# Designing a nanobody against a DUF952 domain protein

The target was the DUF952 domain-containing protein from Neorhodopirellula lusitana.

Target sequence: MPAATICKIITHPELEQAIRTGSFAGSTLDQADGFLHFSTEAQVAGTLAAHYAGATDLWLIRVRTQVLGDDLRWEKSRDGSLFPHLYGTLLTRKVDCIEPIDAQP

Starting nanobody, numbered sequentially along the chain: DVQLVESGGGLVHPGGSLRLSCAASGRTSGIFAMGWFRQAPGKDREFVAAIFFSSGSIYYADSVQGRFTISRDNDKNSVYLQMNSLKPEDTAVYYCAAVALKGGRIDVADLFYWGRGTQVTVSS

A model of the two together, with the target as the first chain:
Amino acid sequence: MPAATICKIITHPELEQAIRTGSFAGSTLDQADGFLHFSTEAQVAGTLAAHYAGATDLWLIRVRTQVLGDDLRWEKSRDGSLFPHLYGTLLTRKVDCIEPIDAQP
Amino acid sequence: DVQLVESGGGLVHPGGSLRLSCAASGRTSGIFAMGWFRQAPGKDREFVAAIFFSSGSIYYADSVQGRFTISRDNDKNSVYLQMNSLKPEDTAVYYCAAVALKGGRIDVADLFYWGRGTQVTVSS
């Protein structure tokens, strides 16, 4: 079964935009790829290490997969693991919670 | 909880000015952003301006950029909206909003605390 809750690491400016506008625009990578990159809870530490080493002012958003519908796809990365990708808009009101997170475990 | 009280609304001619105030009380230590939204009759509530406390970032809607100024009084957990060069299309109920952490996080179901609103009417 795919995870019931998925996570996304965002920066403080991305949080400010989501609060102001009501939706998440995504990172530069998300925009280039055409979908929002998410992680399972278990994948968060790897994502932090690979993409956010040493970064500060990070936030973790949590979204229940049941509110995302058909735009959510589970796709293989280079290492063969499945990652959740959202092909569509993430409205802020669809997010369950948002909490600060450190880049270092 | 956080309570927000707006003041300063009223009737003004086009080209005039008003200054709105919003005072926060209650559990204010967790507030990290305050701002203003507005709602005209028959329209959706729309963003006007915000100030984020930690970053110092200030944002305006395109429709008010250059005419409205948001500012903050750190001592009183108050924000102000100076509205200059007012137009009839600025007529709306103006709502103060705040975002606060509860237990170290934002619960999005309760993202904004809202004031009761103050009417601004721009008419000749």

All structures and effects on binding described here were computed rather than measured.

## V108R

The first change, V108R in CDR3, improved predicted binding. Valine had rested against target T92, R93, V95, D96 and I98, whereas arginine kept only the main-chain hydrogen bond to D96. Binder L111 gained contact with target T92, but the contacts did not clearly explain the benefit. This candidate became the parent sequence.

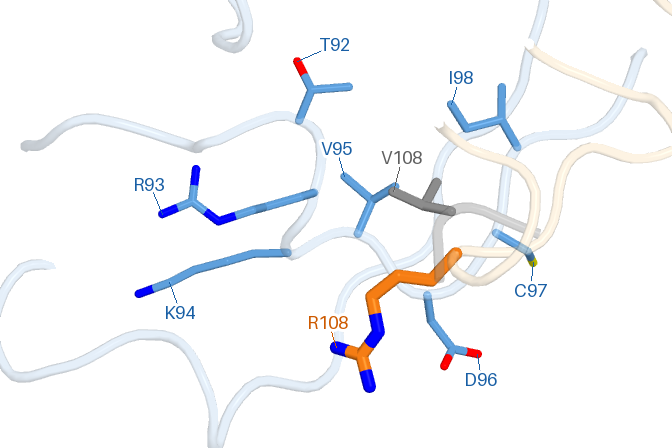
V108R beside target residues T92 to I98, with the old side chain gray, the new one orange and the target's residues blue. Here and below, any dashes link polar atoms that lie close in one sampled model; the description keeps to bonds found in a majority of the models.

## F32L

Predicted binding was reduced by F32L in CDR1. The phenylalanine ring had lain against target H12, L15, I19 and W59, while leucine only grazed W59. The smaller side chain probably could not cover this largely hydrophobic patch, and F32 was retained.

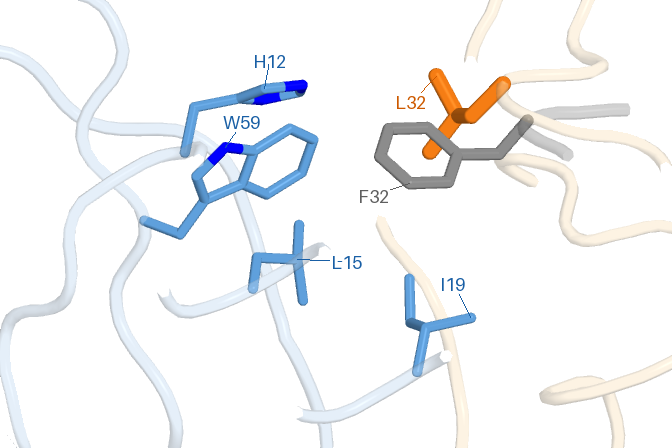
F32L with target H12, L15, I19 and W59.

## D107Y

With D107Y in CDR3, predicted binding improved. Aspartate had made only marginal contact with target D96 and C97, but tyrosine settled against C97. Binder R105 also gained a salt bridge to target E99, and binder R108 met target V95. Added surface contact and the removal of a negative charge near an acidic strand may both have helped. The change was carried forward.

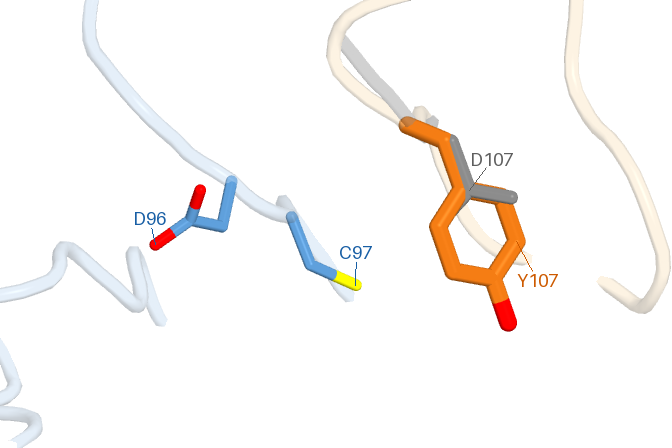
D107Y next to target D96 and C97.

## F32Y, Y59Q and R105Q

Combining F32Y, Y59Q and R105Q greatly reduced predicted binding. Y32 hydrogen-bonded to target H12 instead of packing against it. Q59 added a hydrogen bond to target R20 but lost packing against E16, and Q105 replaced the salt bridge to target E99 with a hydrogen bond. The new polar contacts may not have repaid the lost packing, although no single change could be blamed. The parent sequence was kept.

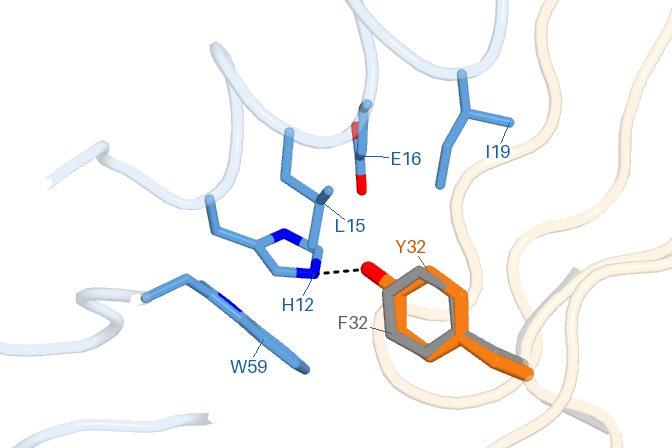
F32Y among target H12, L15, E16, I19 and W59.

## S57N, K102R and R105I

The candidate carrying S57N, K102R and R105I showed improved predicted binding. N57 in CDR2 hydrogen-bonded to target E16, which serine had only brushed. Neither lysine nor arginine at binder position 102 engaged the target consistently. I105 gave up the salt bridge to target E99 but still lay against C97 and E99. Nearby, binder I106 gained contact with target L15, while binder L101 loosened from target W59. The contributions could not be separated, and all three changes entered the parent sequence.

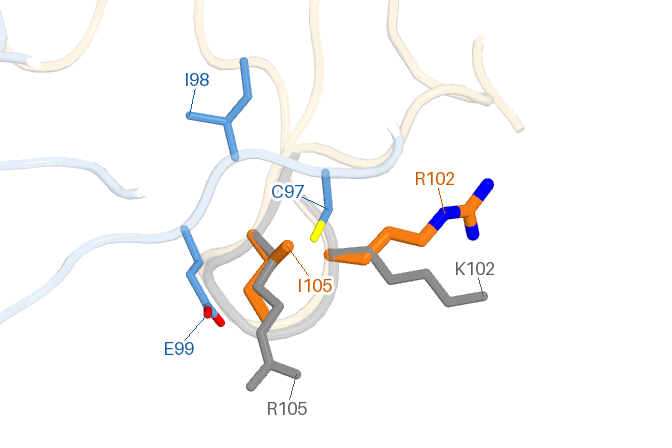
R105I and K102R with target C97, I98 and E99.

## S55R, N57K and R108Y

Together, S55R, N57K and R108Y reduced predicted binding. Binder positions 55 and 57 lost their hydrogen bonds to target E16, although R55 found a salt bridge to target D57. In the parent sequence, R108 by now lay along target V95 and D96, hydrogen-bonded to the V95 backbone and formed a salt bridge with D96. Tyrosine preserved only the main-chain bond to D96. Losses in either loop could have been responsible, and the candidate was discarded.

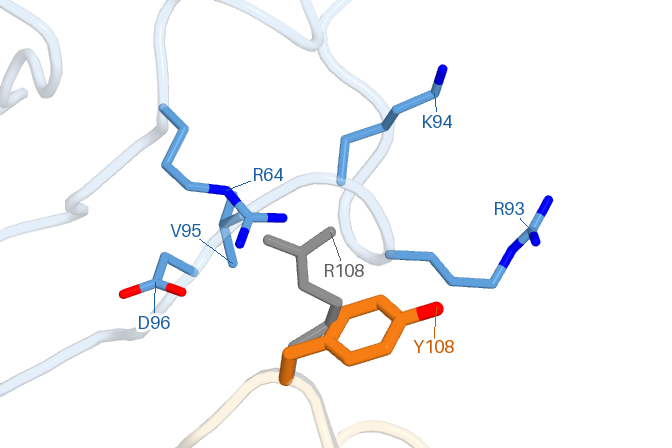
R108Y near target R64 and residues R93 to D96.

## I106Q

I106Q sharply reduced predicted binding. Isoleucine had contacted target L15 while its backbone paired with that of target I98. With glutamine, the complex could not be modelled reliably, so the new contacts were unknown. A polar amide plausibly suited this hydrophobic site poorly, and I106 stayed.

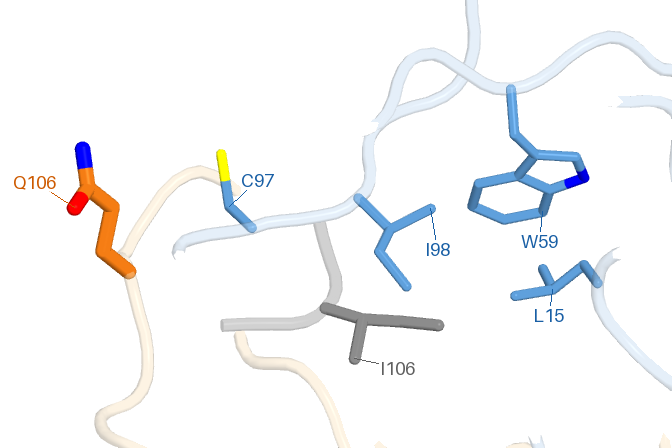
I106Q laid onto the earlier design's pose, with target L15, W59, C97 and I98.

## Y59F

Y59F left predicted binding essentially unchanged. Removing the hydroxyl eliminated a hydrogen bond to target E16, but the ring remained against E16 and R20, and binder N57 gained packing against E16. The hydroxyl therefore appeared dispensable. With no gain, the parent sequence kept Y59.

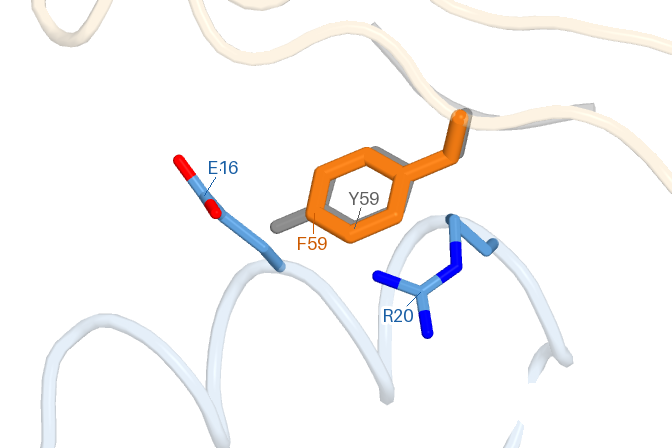
Y59F alongside target E16 and R20.

## L111P

A large reduction in predicted binding followed L111P. Leucine had touched target T92, whereas proline made no lasting contact. Binder R108 also lost its salt bridge to target D96 and its hydrogen bond to the V95 backbone. Proline restricts backbone geometry and may have distorted this stretch of CDR3. The change was rejected.

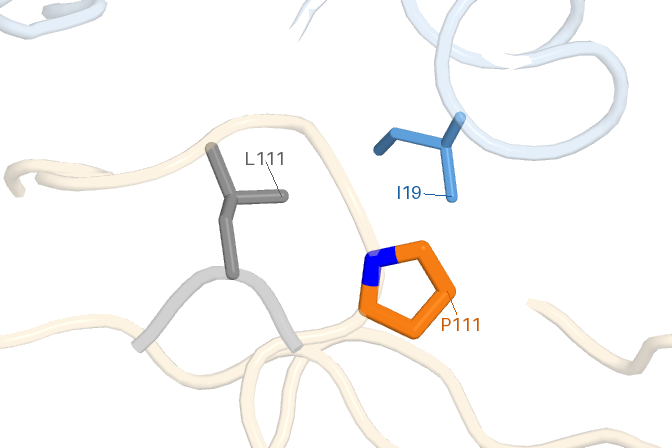
L111P with target I19, the old binder laid onto the new pose.

## V99Y

Predicted binding was greatly reduced by V99Y. The binder's valine had sat against target I19, and the tyrosine candidate yielded no dependable arrangement of the two proteins. A bulky ring may not have fitted the available space. Valine was retained.

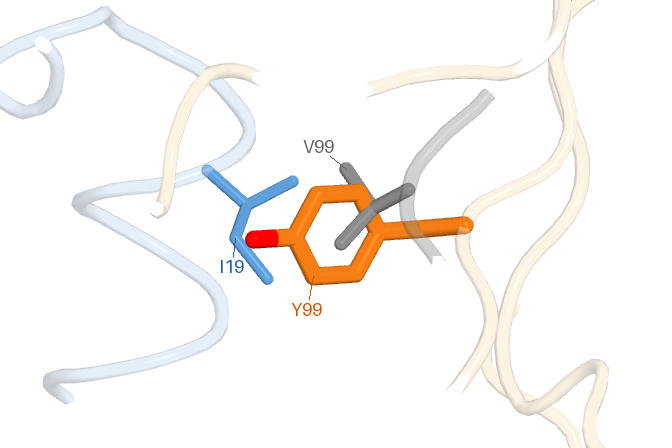
V99Y next to target I19.

## N57R, Y59R and I106W

The combination of N57R, Y59R and I106W strongly reduced predicted binding. In the parent sequence, N57 and Y59 had hydrogen-bonded to target E16, Y59 had also lain against target R20, and I106 had met target L15 and I98. The candidate's placement was too uncertain to assign contacts. Repulsion from R20 and crowding by tryptophan were both possible causes, and none of the changes was kept.

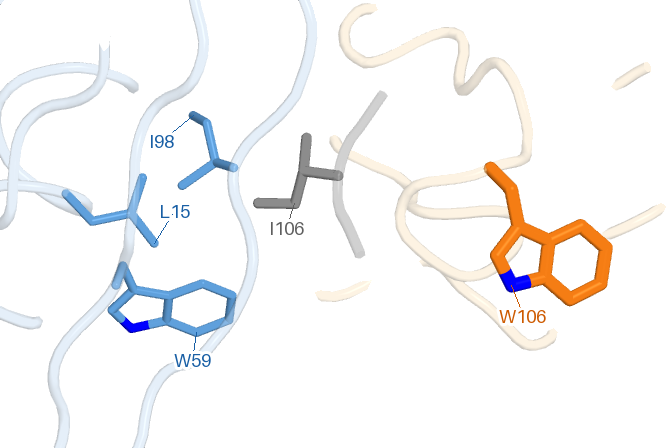
I106W laid onto the earlier design's pose, with target L15, W59 and I98.

## F52R

On its own, F52R in CDR2 greatly reduced predicted binding. Phenylalanine had covered E16, I19 and R20 on the target helix, and no trustworthy complex emerged with arginine. A flexible, charged side chain was probably a poor substitute for a flat, nonpolar ring. F52 remained in place.

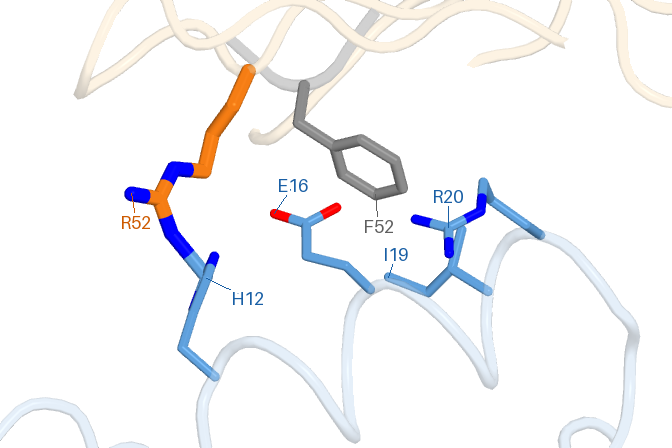
F52R with target H12, E16, I19 and R20.

## F52H, R108L and F112Y

Predicted binding was reduced when F52H, R108L and F112Y were combined. H52 still met target E16 and I19 but no longer R20. L108 touched target R93 and kept the main-chain bond to D96, but lacked arginine's salt bridge and contacts with V95. Y112 stayed against target I19 and added hydrogen bonds to its backbone and to T92. These additions apparently did not offset the losses, and the parent sequence stood.

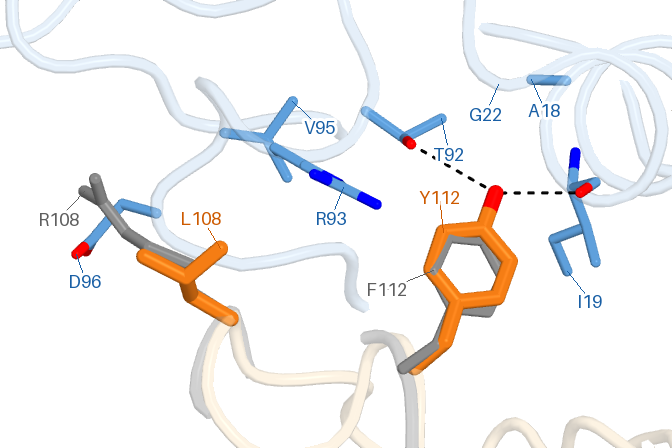
R108L and F112Y with target residues including I19, T92, R93, V95 and D96.

## N57M

After N57M, predicted binding was about the same. Methionine leaned against target E16 where asparagine had formed a hydrogen bond, suggesting that this bond was either minor or replaceable by packing. N57 was kept.

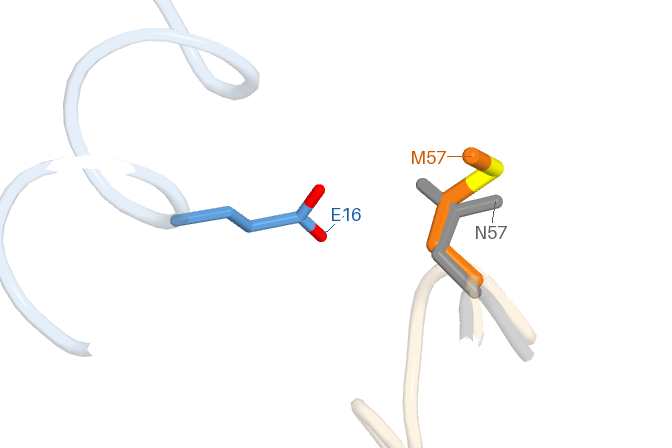
N57M beside target E16.

## I105R, R108I and F112Y

The candidate with I105R, R108I and F112Y had much reduced predicted binding. R105 regained the salt bridge to target E99 but lost contact with C97. I108, like leucine before it, touched target R93 and forfeited the salt bridge to D96. Y112 again hydrogen-bonded to the backbone of target I19, and binder I106 lost contact with target L15. Removing R108 was a plausible cause, though not an isolated one. The candidate was set aside.

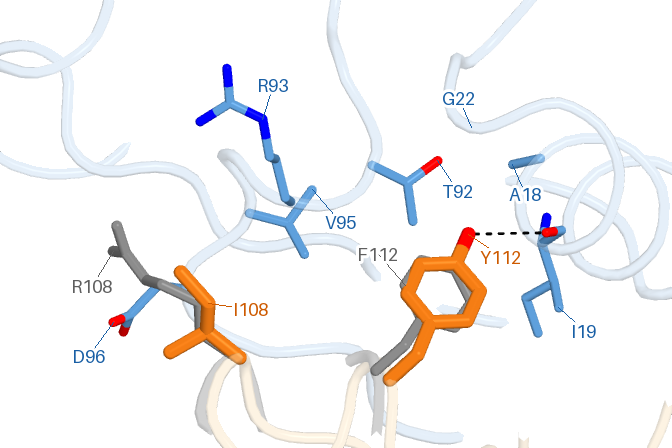
R108I and F112Y with target residues including I19, T92, R93, V95 and D96.

## F52W, L101D and Y107R

F52W, L101D and Y107R together reduced predicted binding by a wide margin. W52 retained target E16 and I19 but lost R20, and D101 gave up leucine's light contact with target W59. R107 only skimmed target D96 and C97, where tyrosine had rested on C97. Binder F32, S55 and I106 also lost contacts, suggesting a broader shift in fit. These changes were not adopted.

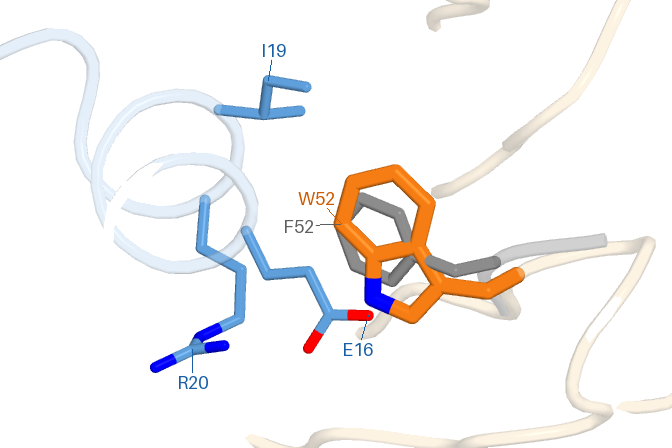
F52W with target E16, I19 and R20.

## The final design

The best design carried S57N, K102R, R105I, D107Y and V108R. Its predicted binding was greatly improved over the starting nanobody, and its interface was modelled with confidence.

Final sequence: DVQLVESGGGLVHPGGSLRLSCAASGRTSGIFAMGWFRQAPGKDREFVAAIFFSSGNIYYADSVQGRFTISRDNDKNSVYLQMNSLKPEDTAVYYCAAVALRGGIIYRADLFYWGRGTQVTVSS

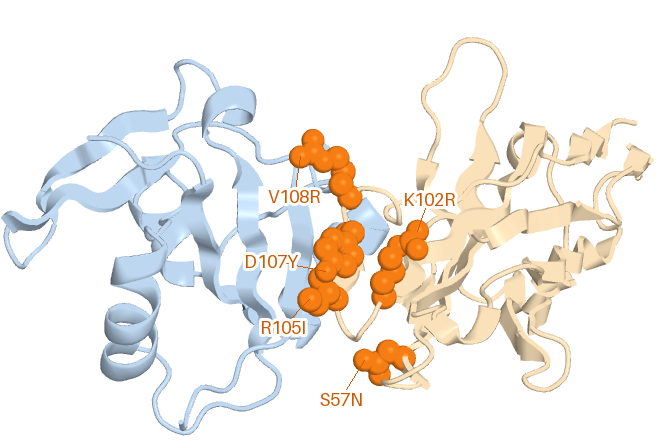
The final complex, with the target pale blue, the binder pale orange and the side chains that differ from the start as orange spheres.

## What the target wanted from a binder

The predictions favored hydrophobic coverage of the target helix around L15 and I19. This meant phenylalanine at binder positions 32 and 52, a compact valine at 99 and isoleucine at 106, with F47 and F112 also contacting the helix. Binder S55, N57 and Y59 hydrogen-bonded to target E16, although methionine at 57 or phenylalanine at 59 served about equally well.

Along target V95 to E99, the favored CDR3 made main-chain hydrogen bonds through positions 106 and 108. Arginine at 108, which ultimately paired with target D96, and tyrosine at 107, against target C97, each improved predicted binding as a single change. Isoleucine at 105 was supported only as part of a group.

The predictions disfavored shrinking binder F32, enlarging V99, placing arginine at 52 or glutamine at 106, and introducing proline at 111. Extra hydrogen bonds or salt bridges were no guarantee of improvement when existing packing was lost.